Nanobody recognition of a CesT family chaperone

A tryptophan on one helix of the target, a Tir chaperone (CesT) family protein from Comamonadaceae, offered its broad ring to the nanobody studied here. Around it lay a largely nonpolar surface bordered by polar side chains. Every structure and every effect on binding described below was computed, and none came from an experiment.

Target sequence: MERLEFERLCCDASAELGVADTGALGQGFGSTFRDVRFETSFDEAGDSFLLLAELGEIEESQRAAVYENMLIAQHMTWNRPSLRFGFDPERRKVMLCVEAHFGQQTGGAWLAKLMRAVAAQALEWRQTLLAGKVREGGLGHQA

Starting nanobody: QVQLQESGGGLVQPGGSLRLSCAASGTGGGPVAMGWYRQAPGKERELVASILGIIFTKYAESVEGRFTISRDNVKNTLYLQMNSLKPEDTAMYYCRDRFANSWGQGTQVTVSS

Folding the sequences together gives this model.
């Protein structure tokens, strides 16, 4: 996909979502929808792009335990390459990285639907995974 | 601590549909990784479908396109919609919470004419 086409795709999705700066996402700047900051990483040579969503911060005292749970979750899905966790060292935020592939469905409505789904996931994980609030069992046995 | 209860199994003809439910109860936290497994007589238990969070799903090749896993966060319930059922889908179906390392008791699905 050409860069101008990608910028138009992002602008159309941003307009559908009702975000104020519809140009930001396609130019690689941050764009916020429902309290979730999004970025893109686009390579014209490929058939895909990366959608980056800010999950949030982890309290320092819980950081090690939360990171372990994130590594466990990623290990359970290692053969499903559309999901990665990351950490932005400058913003000190946990990131959710989703690889999105272009296809016949590609368009503003398609990207907006993806961003709504990723935002819902980010909001849930802020209250669960990042807060150290996962269901207990064999993982968290403590005296 | 997490208790899982499956329901929705039964006897169905080939080509039919069933929807399995898994109600979760327990103290603290939300699910992160959930799954449906099945075990046919004389076979090992196998993964049928899994979901990470709300939107990241994976299916066994034998059920891809026919089965759909989903969650309802308000009801704290995991679903498996099974369409175009075949006799080889006959098994005891189990719900699992991977973080709690908890299994349900299972629900029988039988596909026969």
């Amino acid at each position: 996909m050409e860069r101008l086409e990608f910028e138009r795709l992002c602008c159309d999705a941003s307009a559908e979502l009702g975000v104020a700066d519809t140009g930001a996402l396609g130019q690689g700047f941050g764009s916020t929808f429902r309290d979730v900051r999004f970025e893109t990483s686009f390579d014209e040579a490929g058939d895909s792009f990366l959608l980056l969503a800010e999950l949030g911060e982890i309290e320092e005292s819980q950081r090690a335990a939360v990171y372990e749970n994130m590594l466990i979750a990623q290990h359970m899905t290692w053969n499903r390459p559309s999901l990665r966790f990351g950490f932005d060292p400058e913003r000190r935020k946990v990131m959710l990285c989703v690889e999105a592939h272009f296809g016949q469905q590609t368009g503003g409505a398609w990207l907006a639907k993806l961003m709504r789904a990723v935002a819902a996931q980010a909001l849930e994980w802020r209250q669960t995974l990042l807060a150290g609030k996962v269901r207990e069992g064999g993982l968290g046995h403590q005296a | 601590q997490v208790q899982l209860q499956e329901s929705g199994g039964g006897l169905v003809q080939p080509g039919g549909s069933l929807r399995l439910s898994c109600a979760a109860s327990g103290t603290g936290g939300g699910p992160v990784a959930m799954g449906w497994y099945r075990q046919a007589p004389g076979k090992e238990r196998e993964l049928v479908a899994s979901i990470l969070g709300i939107i990241f799903t994976k299916y066994a090749e034998s059920v891809e396109g026919r089965f759909t896993i989903s969650r309802d966060n308000v009801k704290n319930t995991l679903y498996l919609q099974m369409n175009s059922l075949k006799p080889e889908d006959t098994a005891m179906y189990y719900c699992r919470d991977r973080f709690a390392n908890s299994w349900g008791q299972g629900t029988q699905v039988t596909v026969s004419s």

Residues are numbered sequentially along each chain, without an antibody scheme. At the start, Leu52 and Phe56 of the binder's CDR2 loop lay against that tryptophan, Trp125, while Ile54 and Ile55 met the same helix around Gln121. In CDR3, Phe99 rested on the target's Asn69, Ile72, Ala73, Met76 and Val134. CDR1 ran beside the target loop from Lys133 to Arg135, and framework residues Arg71 and Asn73 made polar contacts with the target's Glu124.

The first round brought G29L/R98Y, whose predicted effect was to boost binding. In CDR1, Gly29 had only grazed the target loop, whereas Leu29 settled against Thr128 and Gly132. In CDR3, Tyr98 lay on the target's Met76 as arginine had, and the binder shifted so that Phe99 reached the target's Leu129. Added nonpolar packing was a plausible cause, though neither edit was isolated. This variant became the current lead.

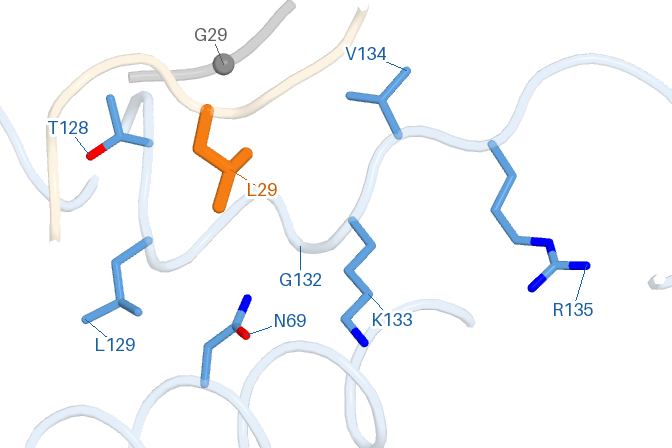
G29L near target residues Thr128 and Gly132, with the old side chain gray, the new one orange and the target's residues blue. Each close-up shows one of several predicted models, with close polar atoms joined by dashes; the discussion ignores those that don't recur across predictions.

Under G53V/F99R, predicted binding was far worse, and the binder could not be placed reliably. Gly53 in CDR2 had skimmed the target's Gln121 and Trp125, perhaps with no room for a branched side chain. Arginine put a charge where Phe99 had met the target's nonpolar Ile72 and Leu129. Either could have been responsible, and neither was kept.

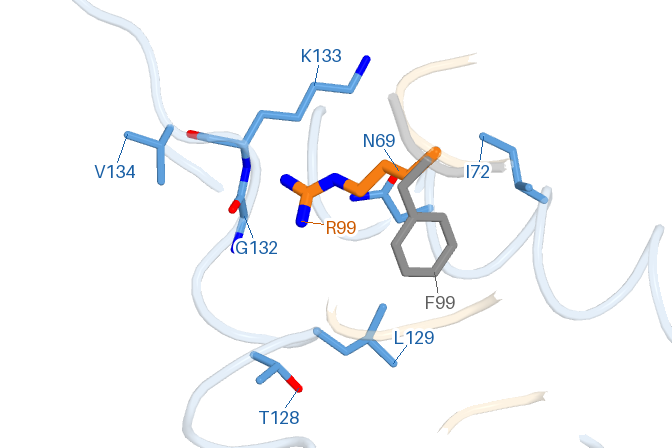
F99R, laid onto the earlier pose, with target residues Asn69, Ile72 and Leu129.

With G53Y/K58H, the binder was predicted to hold the target far less firmly. No dependable model of the complex emerged. Tyrosine brought a large ring to the glycine position beside the target's Trp125, while histidine replaced a CDR2 lysine that had hydrogen bonded to the target's Asn79. The current lead stood.

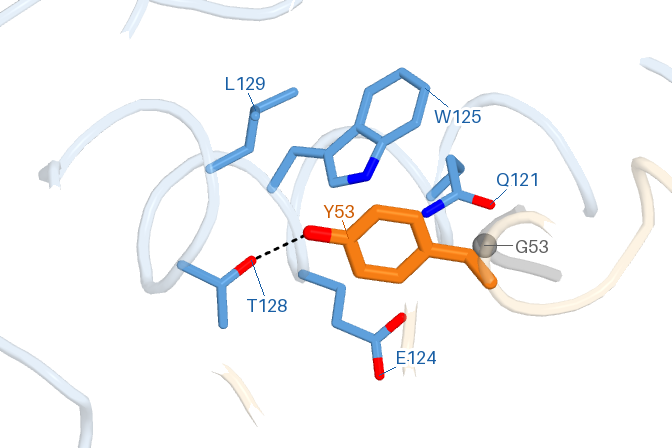
G53Y with target residues Gln121, Glu124 and Trp125.

The L52F/Y98G variant was modelled as a far worse binder than the current lead. Phe52 kept leucine's contacts with the target's Ala73 and Trp125 but traded Met76 for Thr77 and Leu83, and Gly98 scarcely reached Met76. The binder moved, and its Ile54 lost packing against the target's Ala120 and Gln121. Uncovering the methionine may have been costly, as may the larger ring at 52.

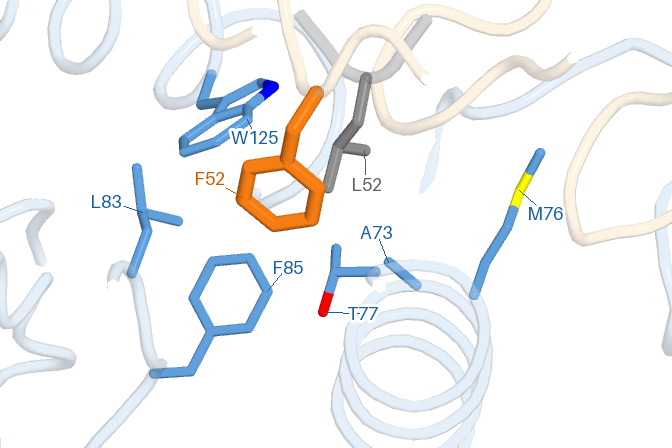
L52F among target residues Ala73, Met76, Thr77, Leu83 and Trp125.

The next pair, L29G/V32D, seemed not to matter for predicted binding and was not adopted. Restoring Gly29 gave up packing on the target's Thr128 and Gly132. Nearby in CDR1, Asp32 exchanged valine's contact with Thr128 for one with Val134 and approached the like charge of the target's Glu124. New contacts from the binder's Phe56 to the target's Leu96 and Val98 may have compensated. In this setting, Leu29 appeared dispensable.

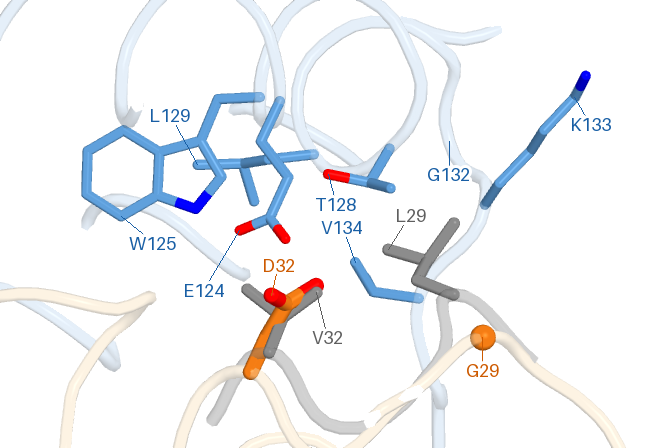
L29G/V32D with target residues Glu124, Thr128, Gly132 and Val134.

The computed verdict on G28R/L52R was that binding worsened greatly. Position 28 in CDR1 made no lasting contact as either residue. Arg52 hydrogen bonded to the target backbone at Ala73 and His75, but lacked leucine's packing on Met76 and Trp125. Those bonds probably did not repay the cost of bringing a charge into nonpolar surroundings.

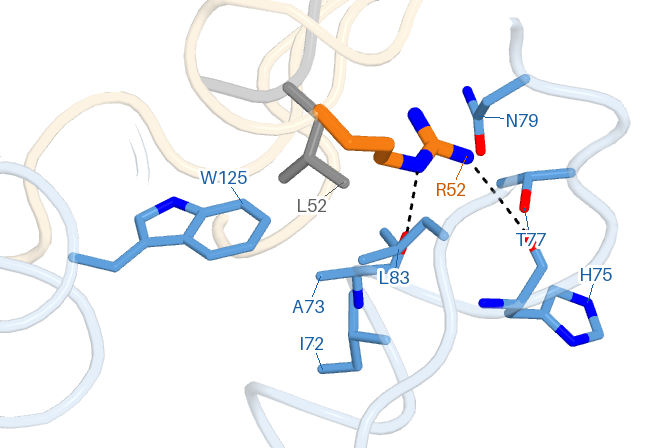
L52R with target residues Ala73, His75, Thr77 and Leu83.

What Y98G/F99S did, in the prediction, was reduce binding sharply, leaving no trustworthy bound arrangement. The edits stripped the neighbouring aromatic rings from CDR3, one of which had covered the target's Met76 and the other Asn69, Ile72 and Leu129. Glycine and serine were presumably too small to replace that surface.

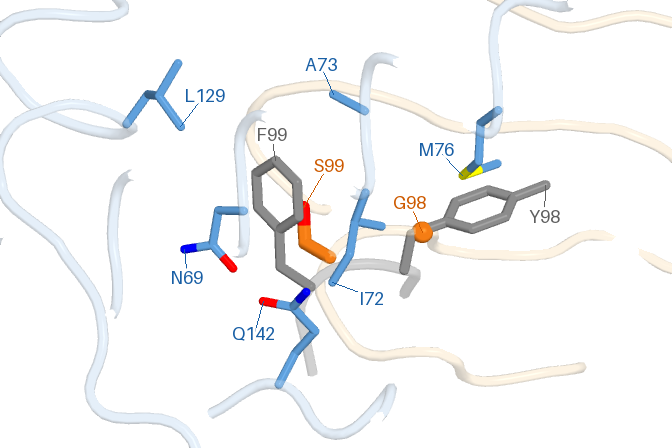
Y98G/F99S with target residues Asn69, Ile72, Met76 and Leu129.

Under K58H/F99V, modelled binding was worse. His58 leaned on the target's Arg80 in place of lysine's hydrogen bond to Asn79. Val99 touched the target's Val134 but left the patch that phenylalanine had covered, suggesting that nonpolar character without reach was insufficient. The binder also shifted and lost the salt bridge from its Arg71 to the target's Glu124.

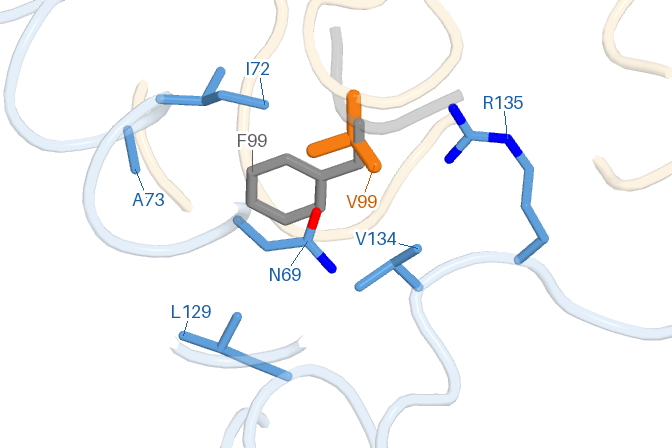
F99V with target residues Asn69, Ile72, Leu129 and Val134.

With M34Y/I55L, the binder was expected to hold the target less firmly. Met34 in CDR1 had brushed the target's Met76, and tyrosine found no steady partner. Leu55 kept isoleucine's contact with the target's Ala117 and added Val118, but the binder moved and its Phe99 came away from Leu129. A local gain in packing may thus have been paid for elsewhere.

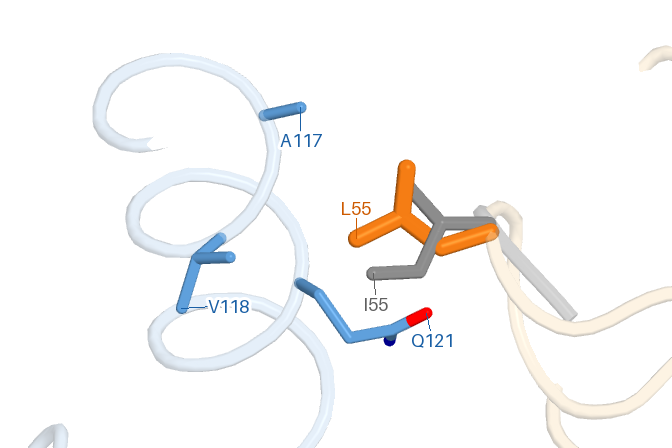
I55L beside target residues Ala117, Val118 and Gln121.

The S50G/G53Y variant looked, by computation, like a far worse binder than the current lead, and its position on the target was unresolved. Ser50 in CDR2 had made only glancing contact with the target's Met76. Crowding by Tyr53 near Gln121 and Trp125 seemed the likelier cause, although glycine at 50 could also have loosened the loop.

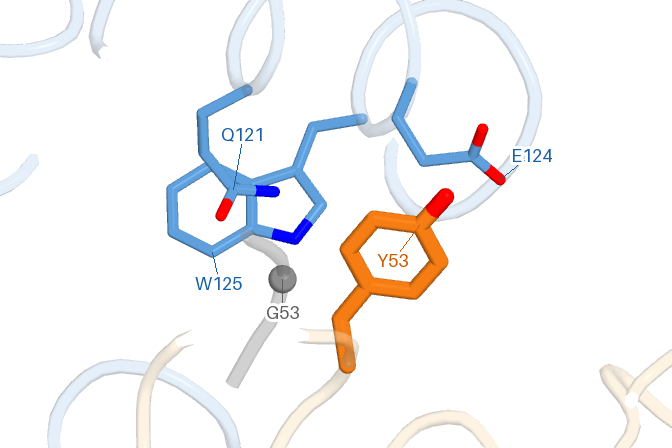
G53Y beside target residues Gln121, Glu124 and Trp125.

The pair L29Y/G53M seemed to hurt predicted binding severely, again with no reliable placement. Tyrosine replaced the leucine that had rested on the target's Thr128 and Gly132. Methionine is flexible and unbranched, yet this variant fared like those with valine or tyrosine at 53. That suggested a need for glycine's small size or backbone freedom, though the position was never edited alone.

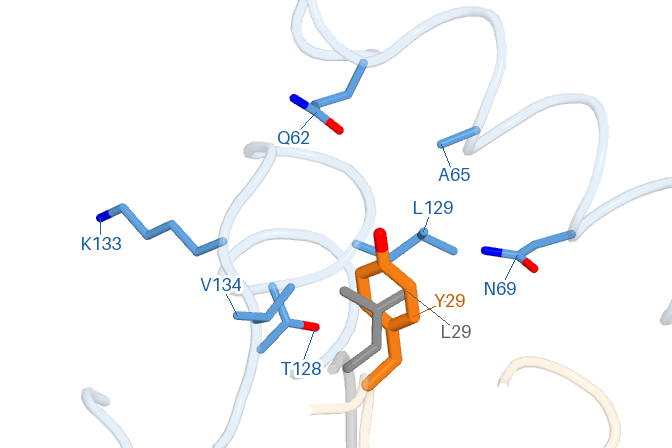
L29Y with target residues Thr128, Leu129, Lys133 and Val134.

For V32I/A33P, the verdict was that predicted binding held roughly steady. Ile32 lost valine's packing on the target's Thr128, while Pro33 kept alanine's contact with Met76 and added Trp78. As the binder shifted, its Pro31 and Ser50 gained packing, but Lys58, Arg71 and Asn73 lost their polar links to the target. Gains and losses apparently cancelled, and the current lead was retained.

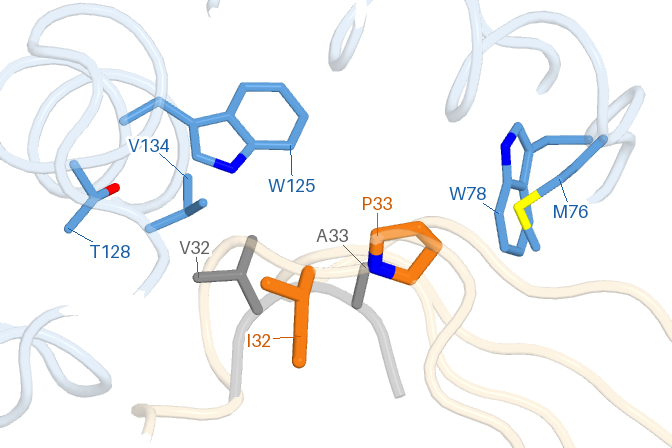
V32I/A33P with target residues Met76, Trp78, Thr128 and Val134.

The computed effect of V32P/I55L was to reduce binding. Pro32 only grazed the target's Trp125 and Thr128, whereas Leu55 extended from Ala117 to Val118 and Gln121. Both variants carrying Leu55 had now fared worse despite its wider contacts. Isoleucine's shape may have suited CDR2 better, but the partner edits could equally have been responsible.

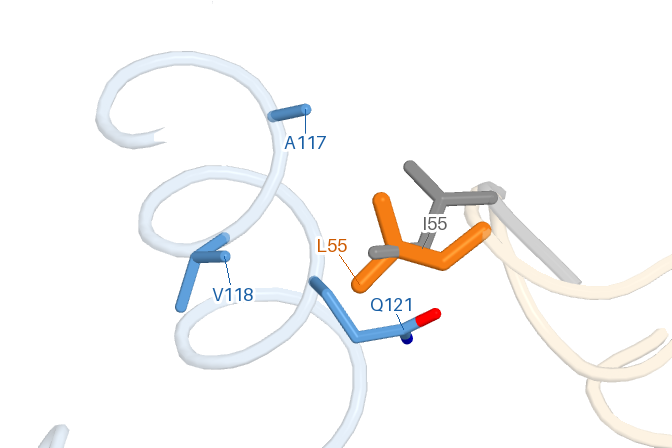
I55L with Ala117, Val118 and Gln121 of the target.

Under L29P/Y98G, binding was predicted to be far worse. Pro29 lay along the target's Lys133 to Arg135 instead of Thr128 and Gly132, and Gly98 hardly met Met76. In the altered pose, the binder's Leu52 and Ile54 also lost packing. Every variant with Gly98 had fallen steeply, which suggested that a side chain there either covered the methionine or steadied CDR3.

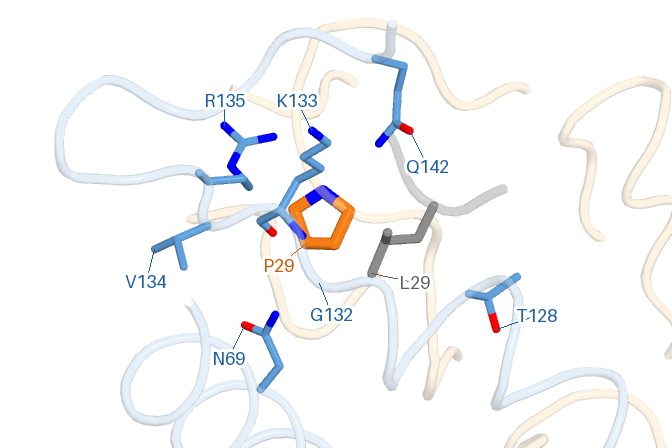
L29P with target residues Lys133, Val134 and Arg135.

With V32N/L52I, the modelled binder held the target about as firmly as the current lead, and the edits were not kept. Asn32 replaced valine's packing with hydrogen bonds to the target's Trp125 and Thr128. Ile52 stayed on the target's Ala73 and gained Thr77, while losing Met76 and Trp125. An aliphatic residue of leucine's size seemed tolerable, possibly helped by the new hydrogen bonds.

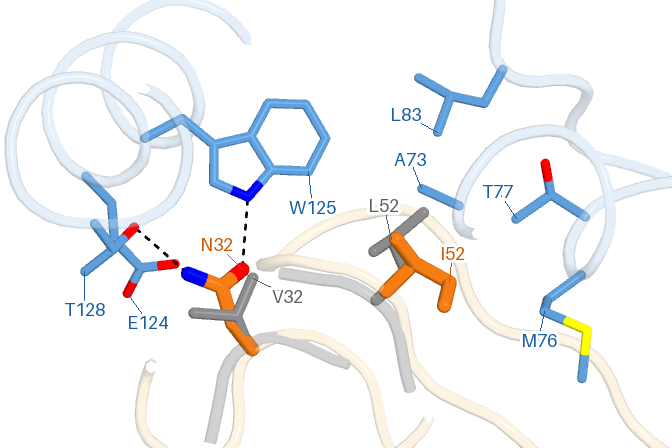
V32N/L52I with target residues Ala73, Thr77, Trp125 and Thr128.

The G53Y/F99H variant was predicted to be a far worse binder than the current lead, and it yielded no credible complex. Histidine preserved a ring at 99, but a smaller and more polar one, presumably less suited to the target's Ile72 and Leu129. Its effect could not be separated from that of Tyr53, which had already accompanied large losses.

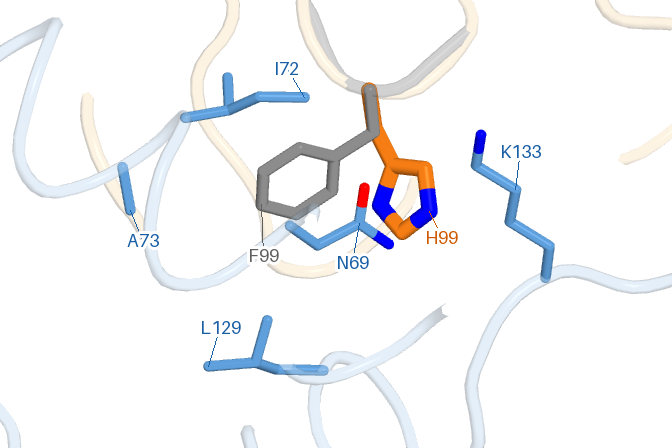
F99H, laid onto the earlier pose, with target residues Asn69, Ile72 and Leu129.

The pair P31L/K58N seemed to help predicted binding and was carried into the current lead. Neither proline nor leucine at 31 touched the target consistently, so direct contacts did not explain any contribution from that edit. Asn58 kept the hydrogen bond to the target's Asn79 and also rested against Arg80, while the binder's Phe56 gained Leu96 and Val98. A neutral amide may have suited the neighbourhood of an arginine better than a positive lysine did, though it was not tested alone.

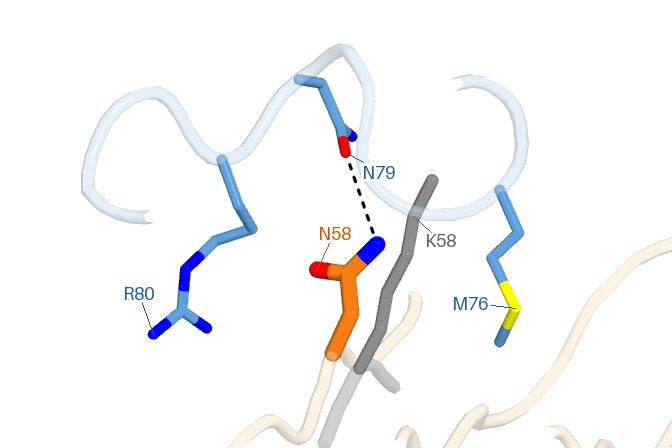
K58N with target residues Met76, Asn79 and Arg80.

The computed verdict on S50E/L52K was that binding worsened greatly against the new lead, with no convincing placement. Glutamate replaced a serine at the edge of the target's Met76, and lysine replaced the leucine lying against Ala73, Met76 and Trp125. Burying either charge there was probably unfavorable, and both edits were discarded.

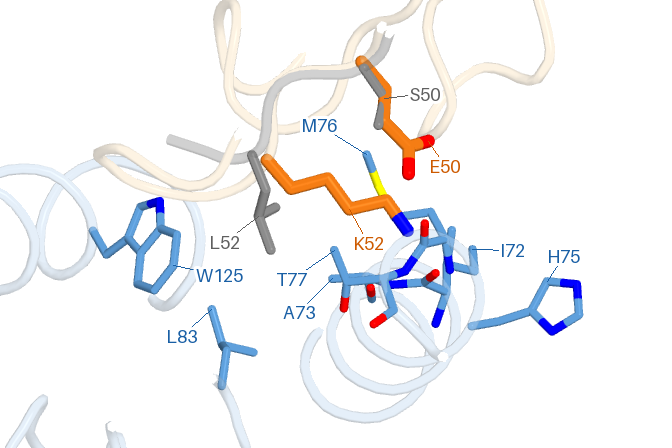
S50E/L52K, laid onto the earlier pose, with target residues Ala73, Met76 and Trp125.

The best design overall carried G29L/P31L/K58N/R98Y. It was predicted to bind far better than the starting nanobody, and its interface was modelled with confidence.

Final sequence: QVQLQESGGGLVQPGGSLRLSCAASGTGLGLVAMGWYRQAPGKERELVASILGIIFTNYAESVEGRFTISRDNVKNTLYLQMNSLKPEDTAMYYCRDYFANSWGQGTQVTVSS

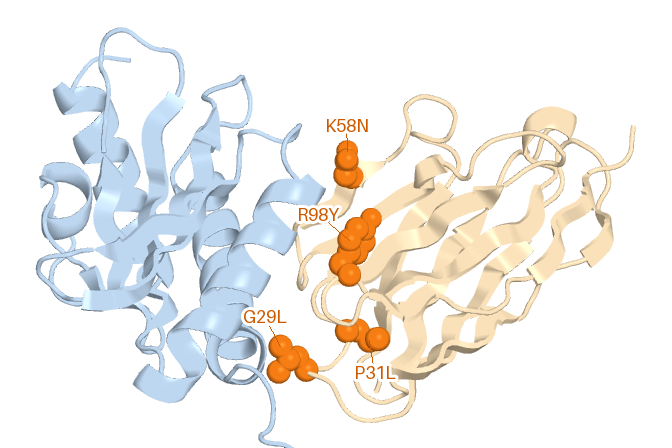
The whole final complex, with the target pale blue, the binder pale orange and the side chains that differ from the start as orange spheres.

The predictions favored a nonpolar core built on the binder's CDR2. This meant a medium aliphatic residue at 52 against the target's Ala73, Met76 and Trp125, isoleucines at 54 and 55 along the helix from Ala117 to Glu124, and Phe56 over Leu83, Leu96, Val98 and Trp125, with glycine retained at 53. In CDR3 they favored aromatic residues, Tyr98 on the target's Met76 and Phe99 spanning Asn69, Ile72, Ala73 and Leu129.

At the polar margin, the preferred design set a neutral hydrogen-bonding residue at 58 beside the target's Asn79 and Arg80, and kept framework Arg71 and Asn73 paired with Glu124. CDR1 appeared more tolerant, notably at 32. The changes to avoid, inferred throughout from paired edits, were bulk at 53, charge at 52 and removal of the aromatic side chains at 98 or 99, with a weaker warning against leucine at 55.